# Fitting a nanobody to a proline-rich patch on a DUF952 protein

How can a binder grip a surface whose side chains offer almost nothing to hydrogen-bond with? This site, on a DUF952 domain-containing protein from Endogonaceae, centred on prolines and small or branched nonpolar residues, with polar groups along the backbone and around the rim. All structures and binding outcomes described here were computed, and none was measured.

Target sequence: MPEPVPSPAHLFKIILPSPQLLKSSPGTVFPPAPLDVASGYIHFSTAAQTPVTAERFFADSSEIWVLKVRYAGEVKDKTRWEGVVHKEDGNAGIEYFPHVYGDFRMKDVSDVAKLTKNAQNVWVFPDGWLE

Starting nanobody: QVKLQESGGGLVQPGGSLRLSCASSVPISSLLYMGWYRQAPGKQRELVAGINKRGGTYYADSVKGRFTISRDDAKNTVFLQMNSLTTEDTAVYYCNALGRPGKTFVEYWGQGTQVTVSS

This is the structural model for those sequences.
Amino acid sequence: MPEPVPSPAHLFKIILPSPQLLKSSPGTVFPPAPLDVASGYIHFSTAAQTPVTAERFFADSSEIWVLKVRYAGEVKDKTRWEGVVHKEDGNAGIEYFPHVYGDFRMKDVSDVAKLTKNAQNVWVFPDGWLE
Amino acid sequence: QVKLQESGGGLVQPGGSLRLSCASSVPISSLLYMGWYRQAPGKQRELVAGINKRGGTYYADSVKGRFTISRDDAKNTVFLQMNSLTTEDTAVYYCNALGRPGKTFVEYWGQGTQVTVSS
């Protein structure tokens, strides 16, 4: 269904800090979060969706890490863009989220941002990093 | 309030087997997910296996082929069958569940059960 045009270069996954995961081999299967297991797919975000997800679901955390994942090859092949109905300013719409069905491996992680909140308690991303 | 009670831990020799059980105070059909985490001394807690309400499963690479998660809705219990155990499997094993009372996702945790693999 409606994958963005043009296709994004990356998808983003927010996790709690996991030093052992970053030291793991490239072939290591990413351990899904409880919600990922419950859903049967791994929840990812676009660059635009990532700050909203961080504020909505990680408000109580003192630190989060964001994995930047190449949207190519097996990751792209396993991705379904699935819609969630929403309203914005009185208009109904469908926002599509990237869901990865099956295993995702650490070799596809191209970068990691380690974030803490600013004085206004808001997650701050490095300039130009969400692309 | 969901309460989770683990049982079945203990001492076992390498190559041996154990079966862990996690009994839930609520119907497990009402939970989105149940699973097992483990924490070895000096390590972070890691997901070992999970099962969702549709029967879909996840296993960590380190346990695939040796561990099997299953559920019995009539008994409100999730099981972890652990075969071919090695010393690397020594850890406290925690039952974990995900529910959604109202609008918020809530994780529930058991007290933990010790598994020790030692000659």

Residues are numbered sequentially along each chain, not by an antibody scheme. Initially, the binder's Y33, N52, Y58, L98 and F105 covered the target's loop residue P32 and helical residues P34, L35, V37 and A38. The binder's framework added L47 against target P32, Q44 against target S18 and P19, and salt bridges from D61 and K64 to target R105 and D103, respectively.

Each mutant was made from the best design so far, called the reference, and compared with it.

## 1. Y33R+L98Q+F105Y

The Y33R+L98Q+F105Y mutant was predicted to be strongly detrimental to binding. No reliable pose emerged. The binder's Y33 in CDR1 had rested on target P34, V37 and A38, while L98 and F105 in CDR3 shared target L35. Charged and polar groups probably suited this nonpolar patch poorly, although no single substitution could be blamed.

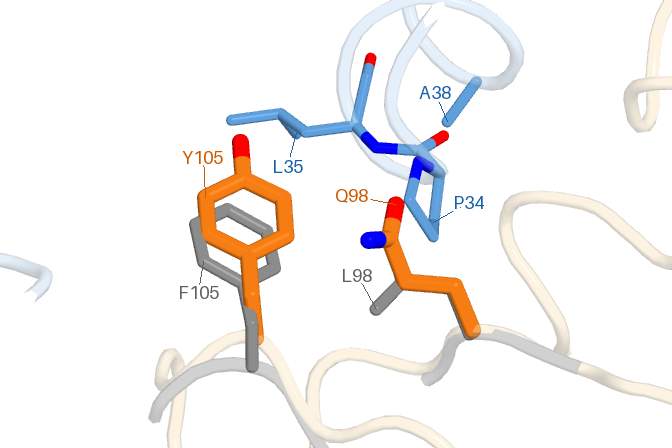
Binder F105Y and L98Q, overlaid on the earlier pose by target P34, L35 and A38, with old side chains gray, new ones orange and target residues blue. Each close-up shows one of several predicted models, with close polar atoms joined by dashes; the description keeps to bonds found in a majority of the models.

## 2. Y33H+L98V+E107G

With Y33H+L98V+E107G, predicted affinity was lowered sharply relative to the reference. The complex could not be modelled with confidence. Histidine offered a smaller, more polar ring and valine a shorter reach, so both may have left target P34 less well covered. The binder's E107, in CDR3, had only grazed that proline.

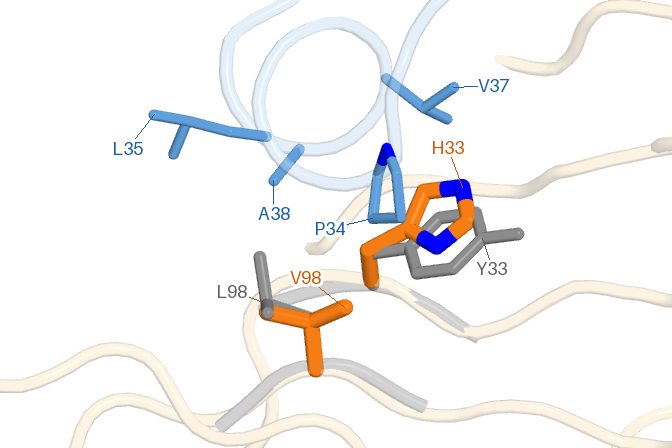
Binder Y33H and L98V, overlaid on the earlier pose by target P34, L35, V37 and A38.

## 3. F105Y

Predicted binding after F105Y was better than that of the reference. The tyrosine lay against target L35, just as the phenylalanine had. It kept the aromatic face and added a hydroxyl that could perhaps meet water, but no new contact explained the gain. This mutant became the reference.

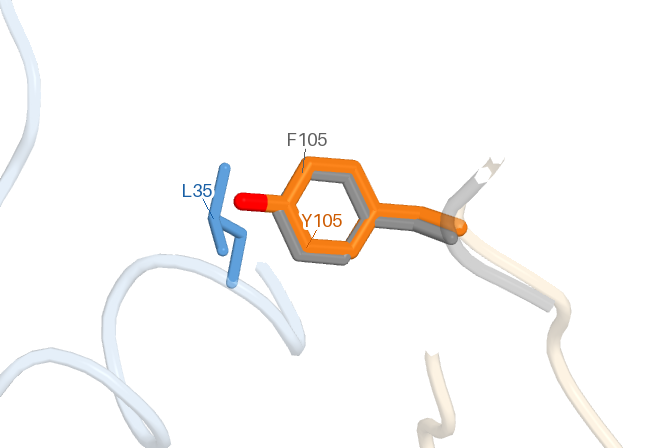
Binder F105Y beside target L35.

## 4. Y58I

The Y58I mutant's computed affinity for the target decreased greatly. The binder's Y58, in CDR2, had spanned target P32 and V37, and with isoleucine no dependable pose was found. Aromatic faces stack well on proline rings, which suggested that a branched nonpolar side chain was a poor replacement.

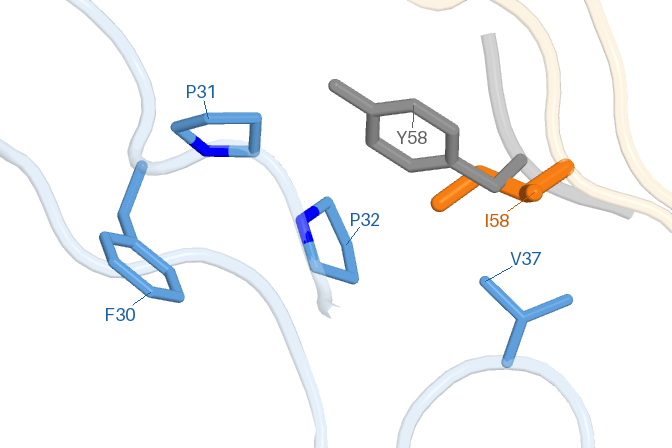
Binder Y58I near target F30, P31, P32 and V37.

## 5. P101I

In the P101I mutant, modelled recognition of the target was essentially unchanged. Neither residue at this CDR3 position made lasting contact with the target. Removing proline's backbone constraint brought no clear benefit here, and the reference was kept.

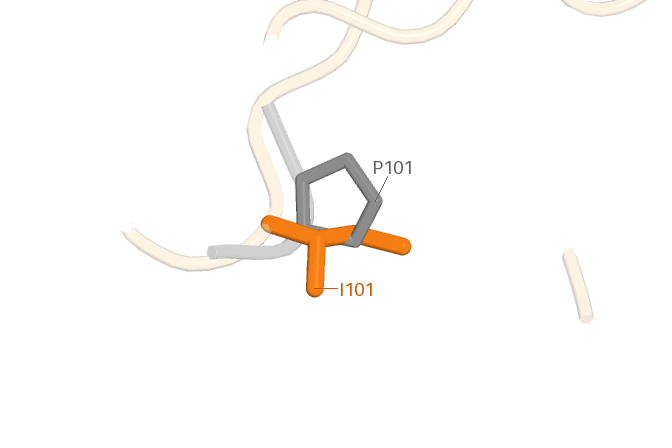
Binder P101I, with no target residue close enough to draw.

## 6. Y33F+G99R+P101I

The verdict on Y33F+G99R+P101I was a predicted benefit to binding. The binder's F33 still covered target P34 and V37 but no longer A38, and the salt bridge from binder K64 to target D103 disappeared. R99 and I101, both in CDR3, had no persistent target partner.

Shedding a hydroxyl may have suited the nonpolar patch, or replacing a flexible glycine may have steadied the loop, but the contacts did not settle the matter. All three substitutions joined F105Y in the new reference.

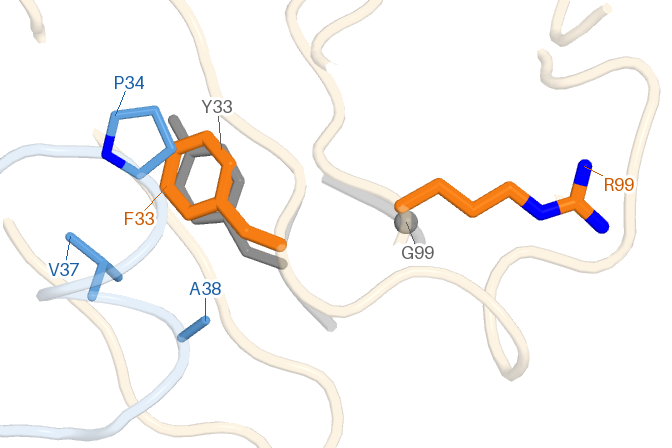
Binder Y33F and G99R, with target P34, V37 and A38.

## 7. F33Y+R99L+I101P

With F33Y+R99L+I101P, expected affinity fell below that of the reference. The binder's Y33 regained target A38, and its K64 again paired with target D103, while positions 99 and 101 still lacked steady contacts. Recovering interactions was therefore no guarantee of a better design.

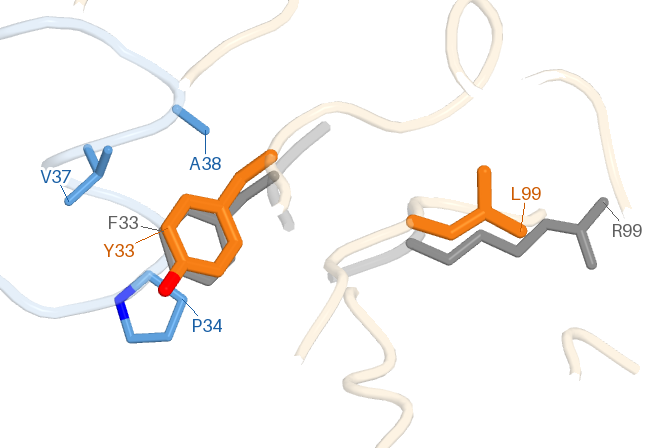
Binder F33Y and R99L, with target P34, V37 and A38.

## 8. F33L+N96D+L98H

Predicted binding after F33L+N96D+L98H was far worse than that of the reference. The model could not place the binder reliably. The substitutions removed a ring from target P34 and V37, put a polar histidine where leucine had met target P34 and L35, and added a charge at CDR3 position 96, which had just brushed that proline. Any of these could have disturbed the packing.

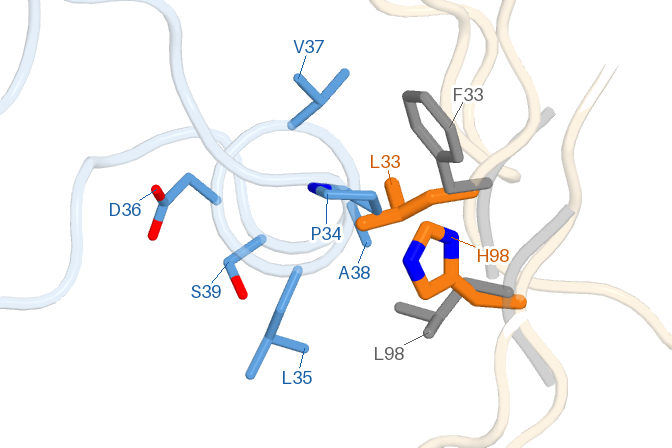
Binder F33L and L98H, overlaid on the earlier pose along target P34 to S39.

## 9. L32R+Y58F+N96I

The L32R+Y58F+N96I mutant's predicted affinity decreased steeply. The binder's F58 nevertheless kept target P32 and V37, its I96 and Y37 now pressed on target P34, and its F33 reached target A38. In CDR1, R32 skimmed A38 as leucine had. These contacts did not explain the loss, which might have come from the added charge, the missing hydroxyl or crowding at position 96.

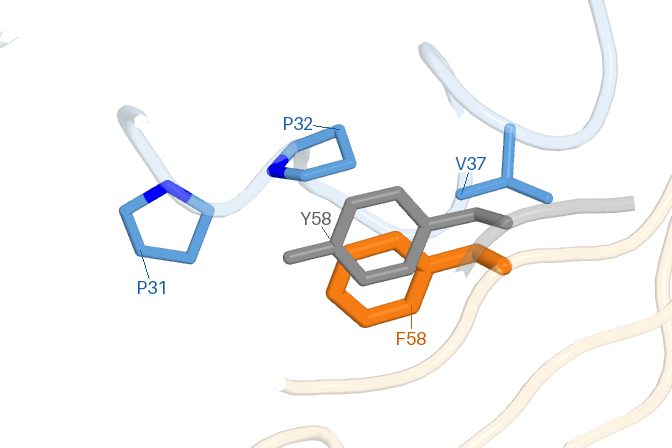
Binder Y58F beside target P31, P32 and V37.

## 10. N96W

In the N96W mutant, computed recognition of the target was much poorer. No trustworthy pose remained. Asparagine had made only marginal contact with target P34, but that did not imply spare room: the bulky indole probably could not fit among the binder residues surrounding the proline.

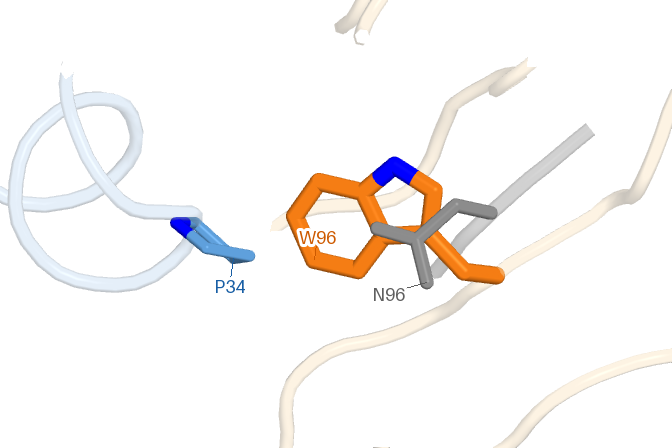
Binder N96W near target P34.

## 11. G55N

G55N was predicted to be inconsequential for binding. This CDR2 position had no stable target contact before or after. Asparagine can adopt some of the backbone shapes that glycine favors, which may explain the tolerance. The reference stood.

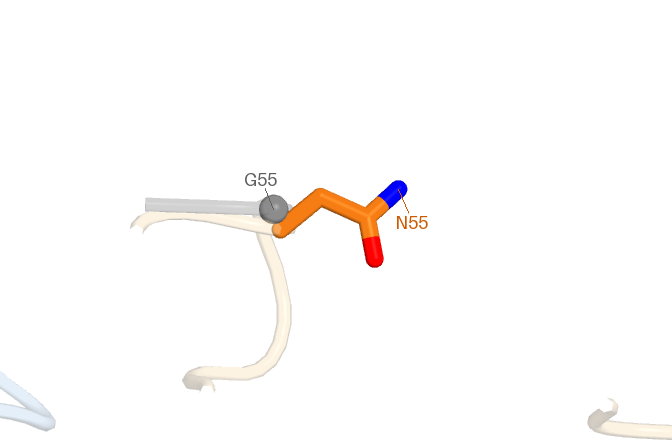
Binder G55N, with no target residue within drawing range.

## 12. L32T+Y58A+N96D

With L32T+Y58A+N96D, modelled affinity dropped far below that of the reference. The binder also took a different pose. Its A58 lay on target V52 instead of P32 and V37, its D96 formed a salt bridge with target R56, and its T32 grazed that arginine. Losing the ring at 58 plausibly loosened the original grip, and the new ion pair did not compensate.

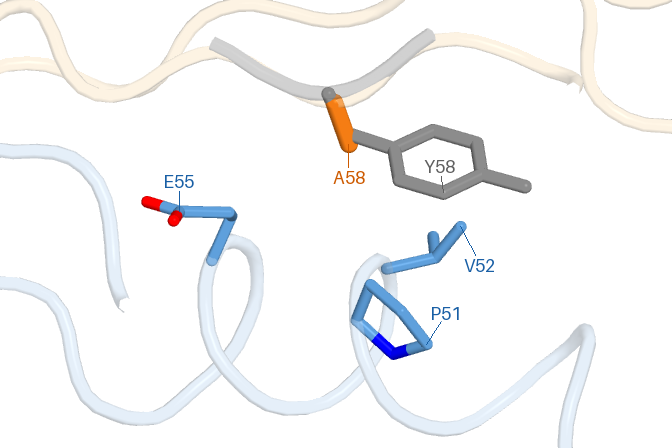
Binder Y58A near target P51, V52 and E55, with the old binder overlaid on the new pose.

## 13. I51V+Y58F+Y105N

Expected binding after I51V+Y58F+Y105N was much worse than that of the reference. The pose became uncertain. Asparagine removed the aromatic cover from target L35, and valine shortened a CDR2 residue that had lightly touched target V37. Both mutants carrying Y58F had now fared badly, but neither isolated the role of the hydroxyl.

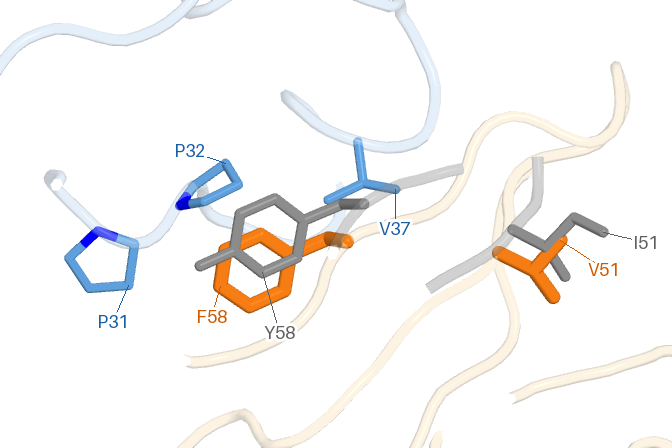
Binder Y58F and I51V near target P31, P32 and V37.

## 14. R99L+Y105F+E107Q

The R99L+Y105F+E107Q mutant's predicted affinity was maintained. The binder's F105 met target F57 as well as L35, Q107 stayed at the fringe of target P34, and L99 found no steady partner. Neither the arginine nor the tyrosine hydroxyl appeared essential in this combination, although opposing effects could have cancelled. The reference was retained.

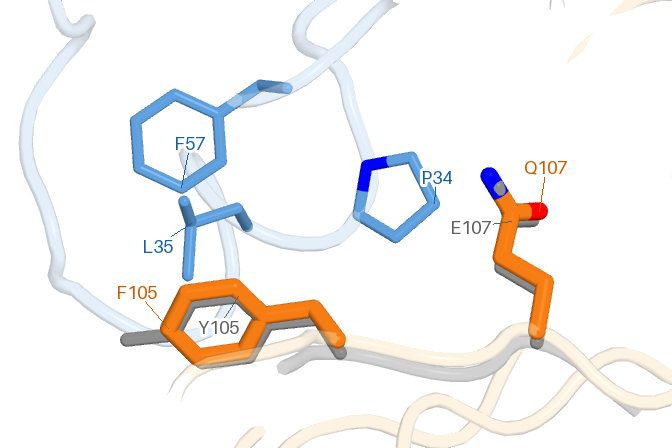
Binder Y105F and E107Q, with target P34, L35 and F57.

## 15. G55D+I101P+Y105F

In the G55D+I101P+Y105F mutant, predicted recognition of the target was poorer. The binder's F105 again touched target L35 and F57, while D55 and P101 made no lasting contact. Restoring proline had also accompanied the decline in mutant 7, hinting at an effect on loop shape, yet P101I alone had been neutral. The cause remained open.

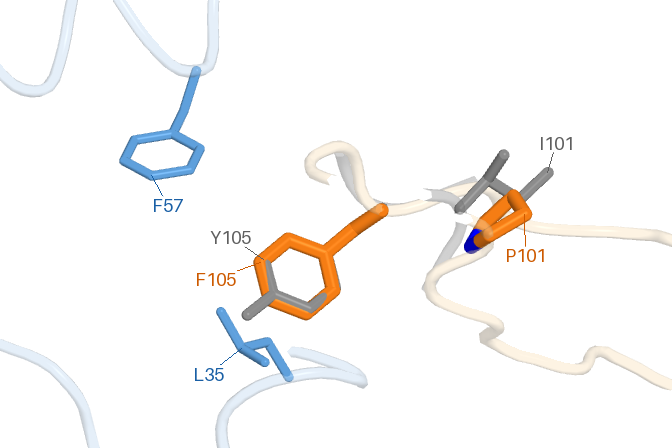
Binder Y105F and I101P, with target L35 and F57.

## 16. F33L

F33L was computed to be highly detrimental to binding. This substitution alone left the binder without a convincing pose. Phenylalanine and tyrosine had both packed against target P34 and V37, whereas leucine, histidine and arginine appeared only in much poorer mutants. A broad, six-membered ring seemed to matter more than hydrophobicity alone.

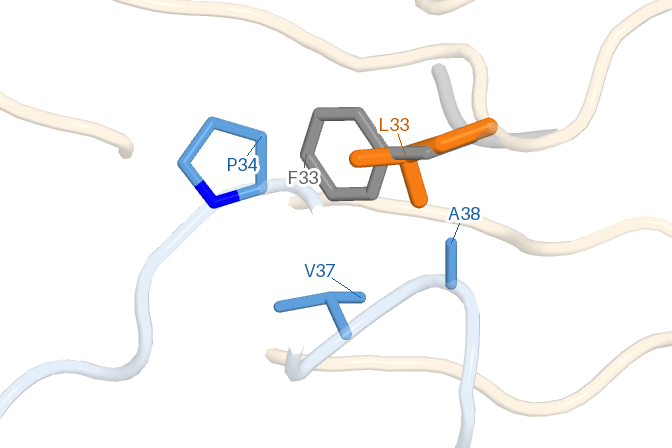
Binder F33L beside target P34, V37 and A38.

## 17. N52M

With N52M, predicted affinity was greatly lowered relative to the reference. No credible pose was obtained. The binder's N52, in CDR2, had hydrogen-bonded to the backbone of target V37 while resting on A38. Methionine was longer and lacked the amide, so it probably left that backbone group without a partner.

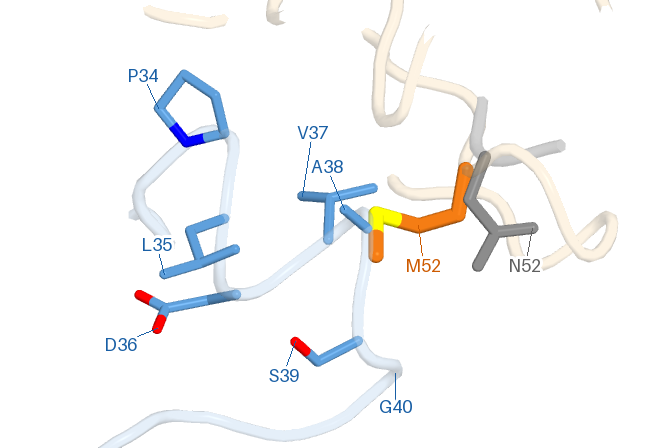
Binder N52M, overlaid on the earlier pose along target P34 to G40.

## 18. L31S+Y105M+E107D

Modelled binding after L31S+Y105M+E107D was far worse than that of the reference. The binder's placement was again unreliable. Its L31, in CDR1, had made no steady contact and its E107 very little, whereas Y105 had covered target L35. Exchanging that ring for a flexible chain was a likely contributor, though it was not tested alone.

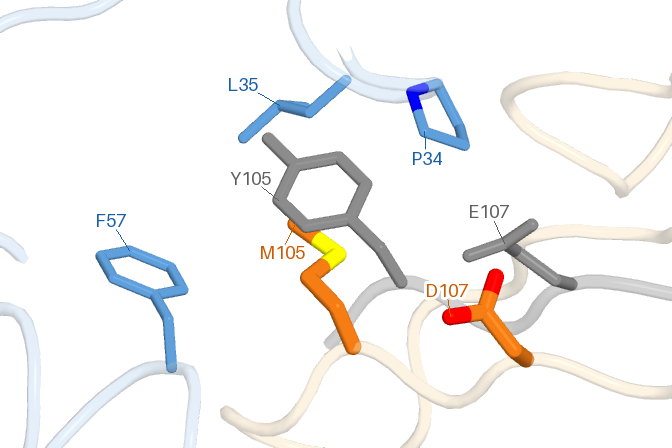
Binder Y105M and E107D near target P34, L35 and F57.

## What this target wants from a binder

The best design was mutant 6, which carried Y33F+G99R+P101I+F105Y and was predicted to bind far better than the starting nanobody, with a confidently modelled interface.

Final sequence: QVKLQESGGGLVQPGGSLRLSCASSVPISSLLFMGWYRQAPGKQRELVAGINKRGGTYYADSVKGRFTISRDDAKNTVFLQMNSLTTEDTAVYYCNALRRIGKTYVEYWGQGTQVTVSS

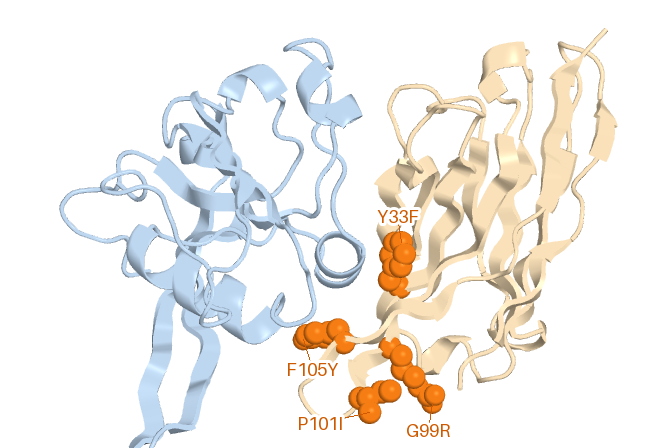
The whole final complex, with the target pale blue, the binder pale orange and side chains that differ from the start as orange spheres.

The predictions favored aromatic rings over the nonpolar patch: binder F33 on target P34 and V37, Y58 on P32 and V37, and Y105 on L35, where phenylalanine was also workable. They also favored keeping the binder's N52, whose short amide could reach the backbone of target V37. Binder L98 covered target P34 and L35, and every replacement fared badly, though always alongside other substitutions.

The framework completed the interface without being varied. Binder L47 lay on target P32, K43 on Q20, and Q44 on S18, P19 and Q20, with backbone hydrogen bonding to Q20. Binder positions 55, 99 and 101 made no steady contact and tolerated some change.

The predictions argued against nonaromatic residues at binder positions 33, 58 and 105, against losing the amide at 52, and against bulk or charge at 96. They favored preserving these well-fitted side chains over collecting extra contacts or salt bridges.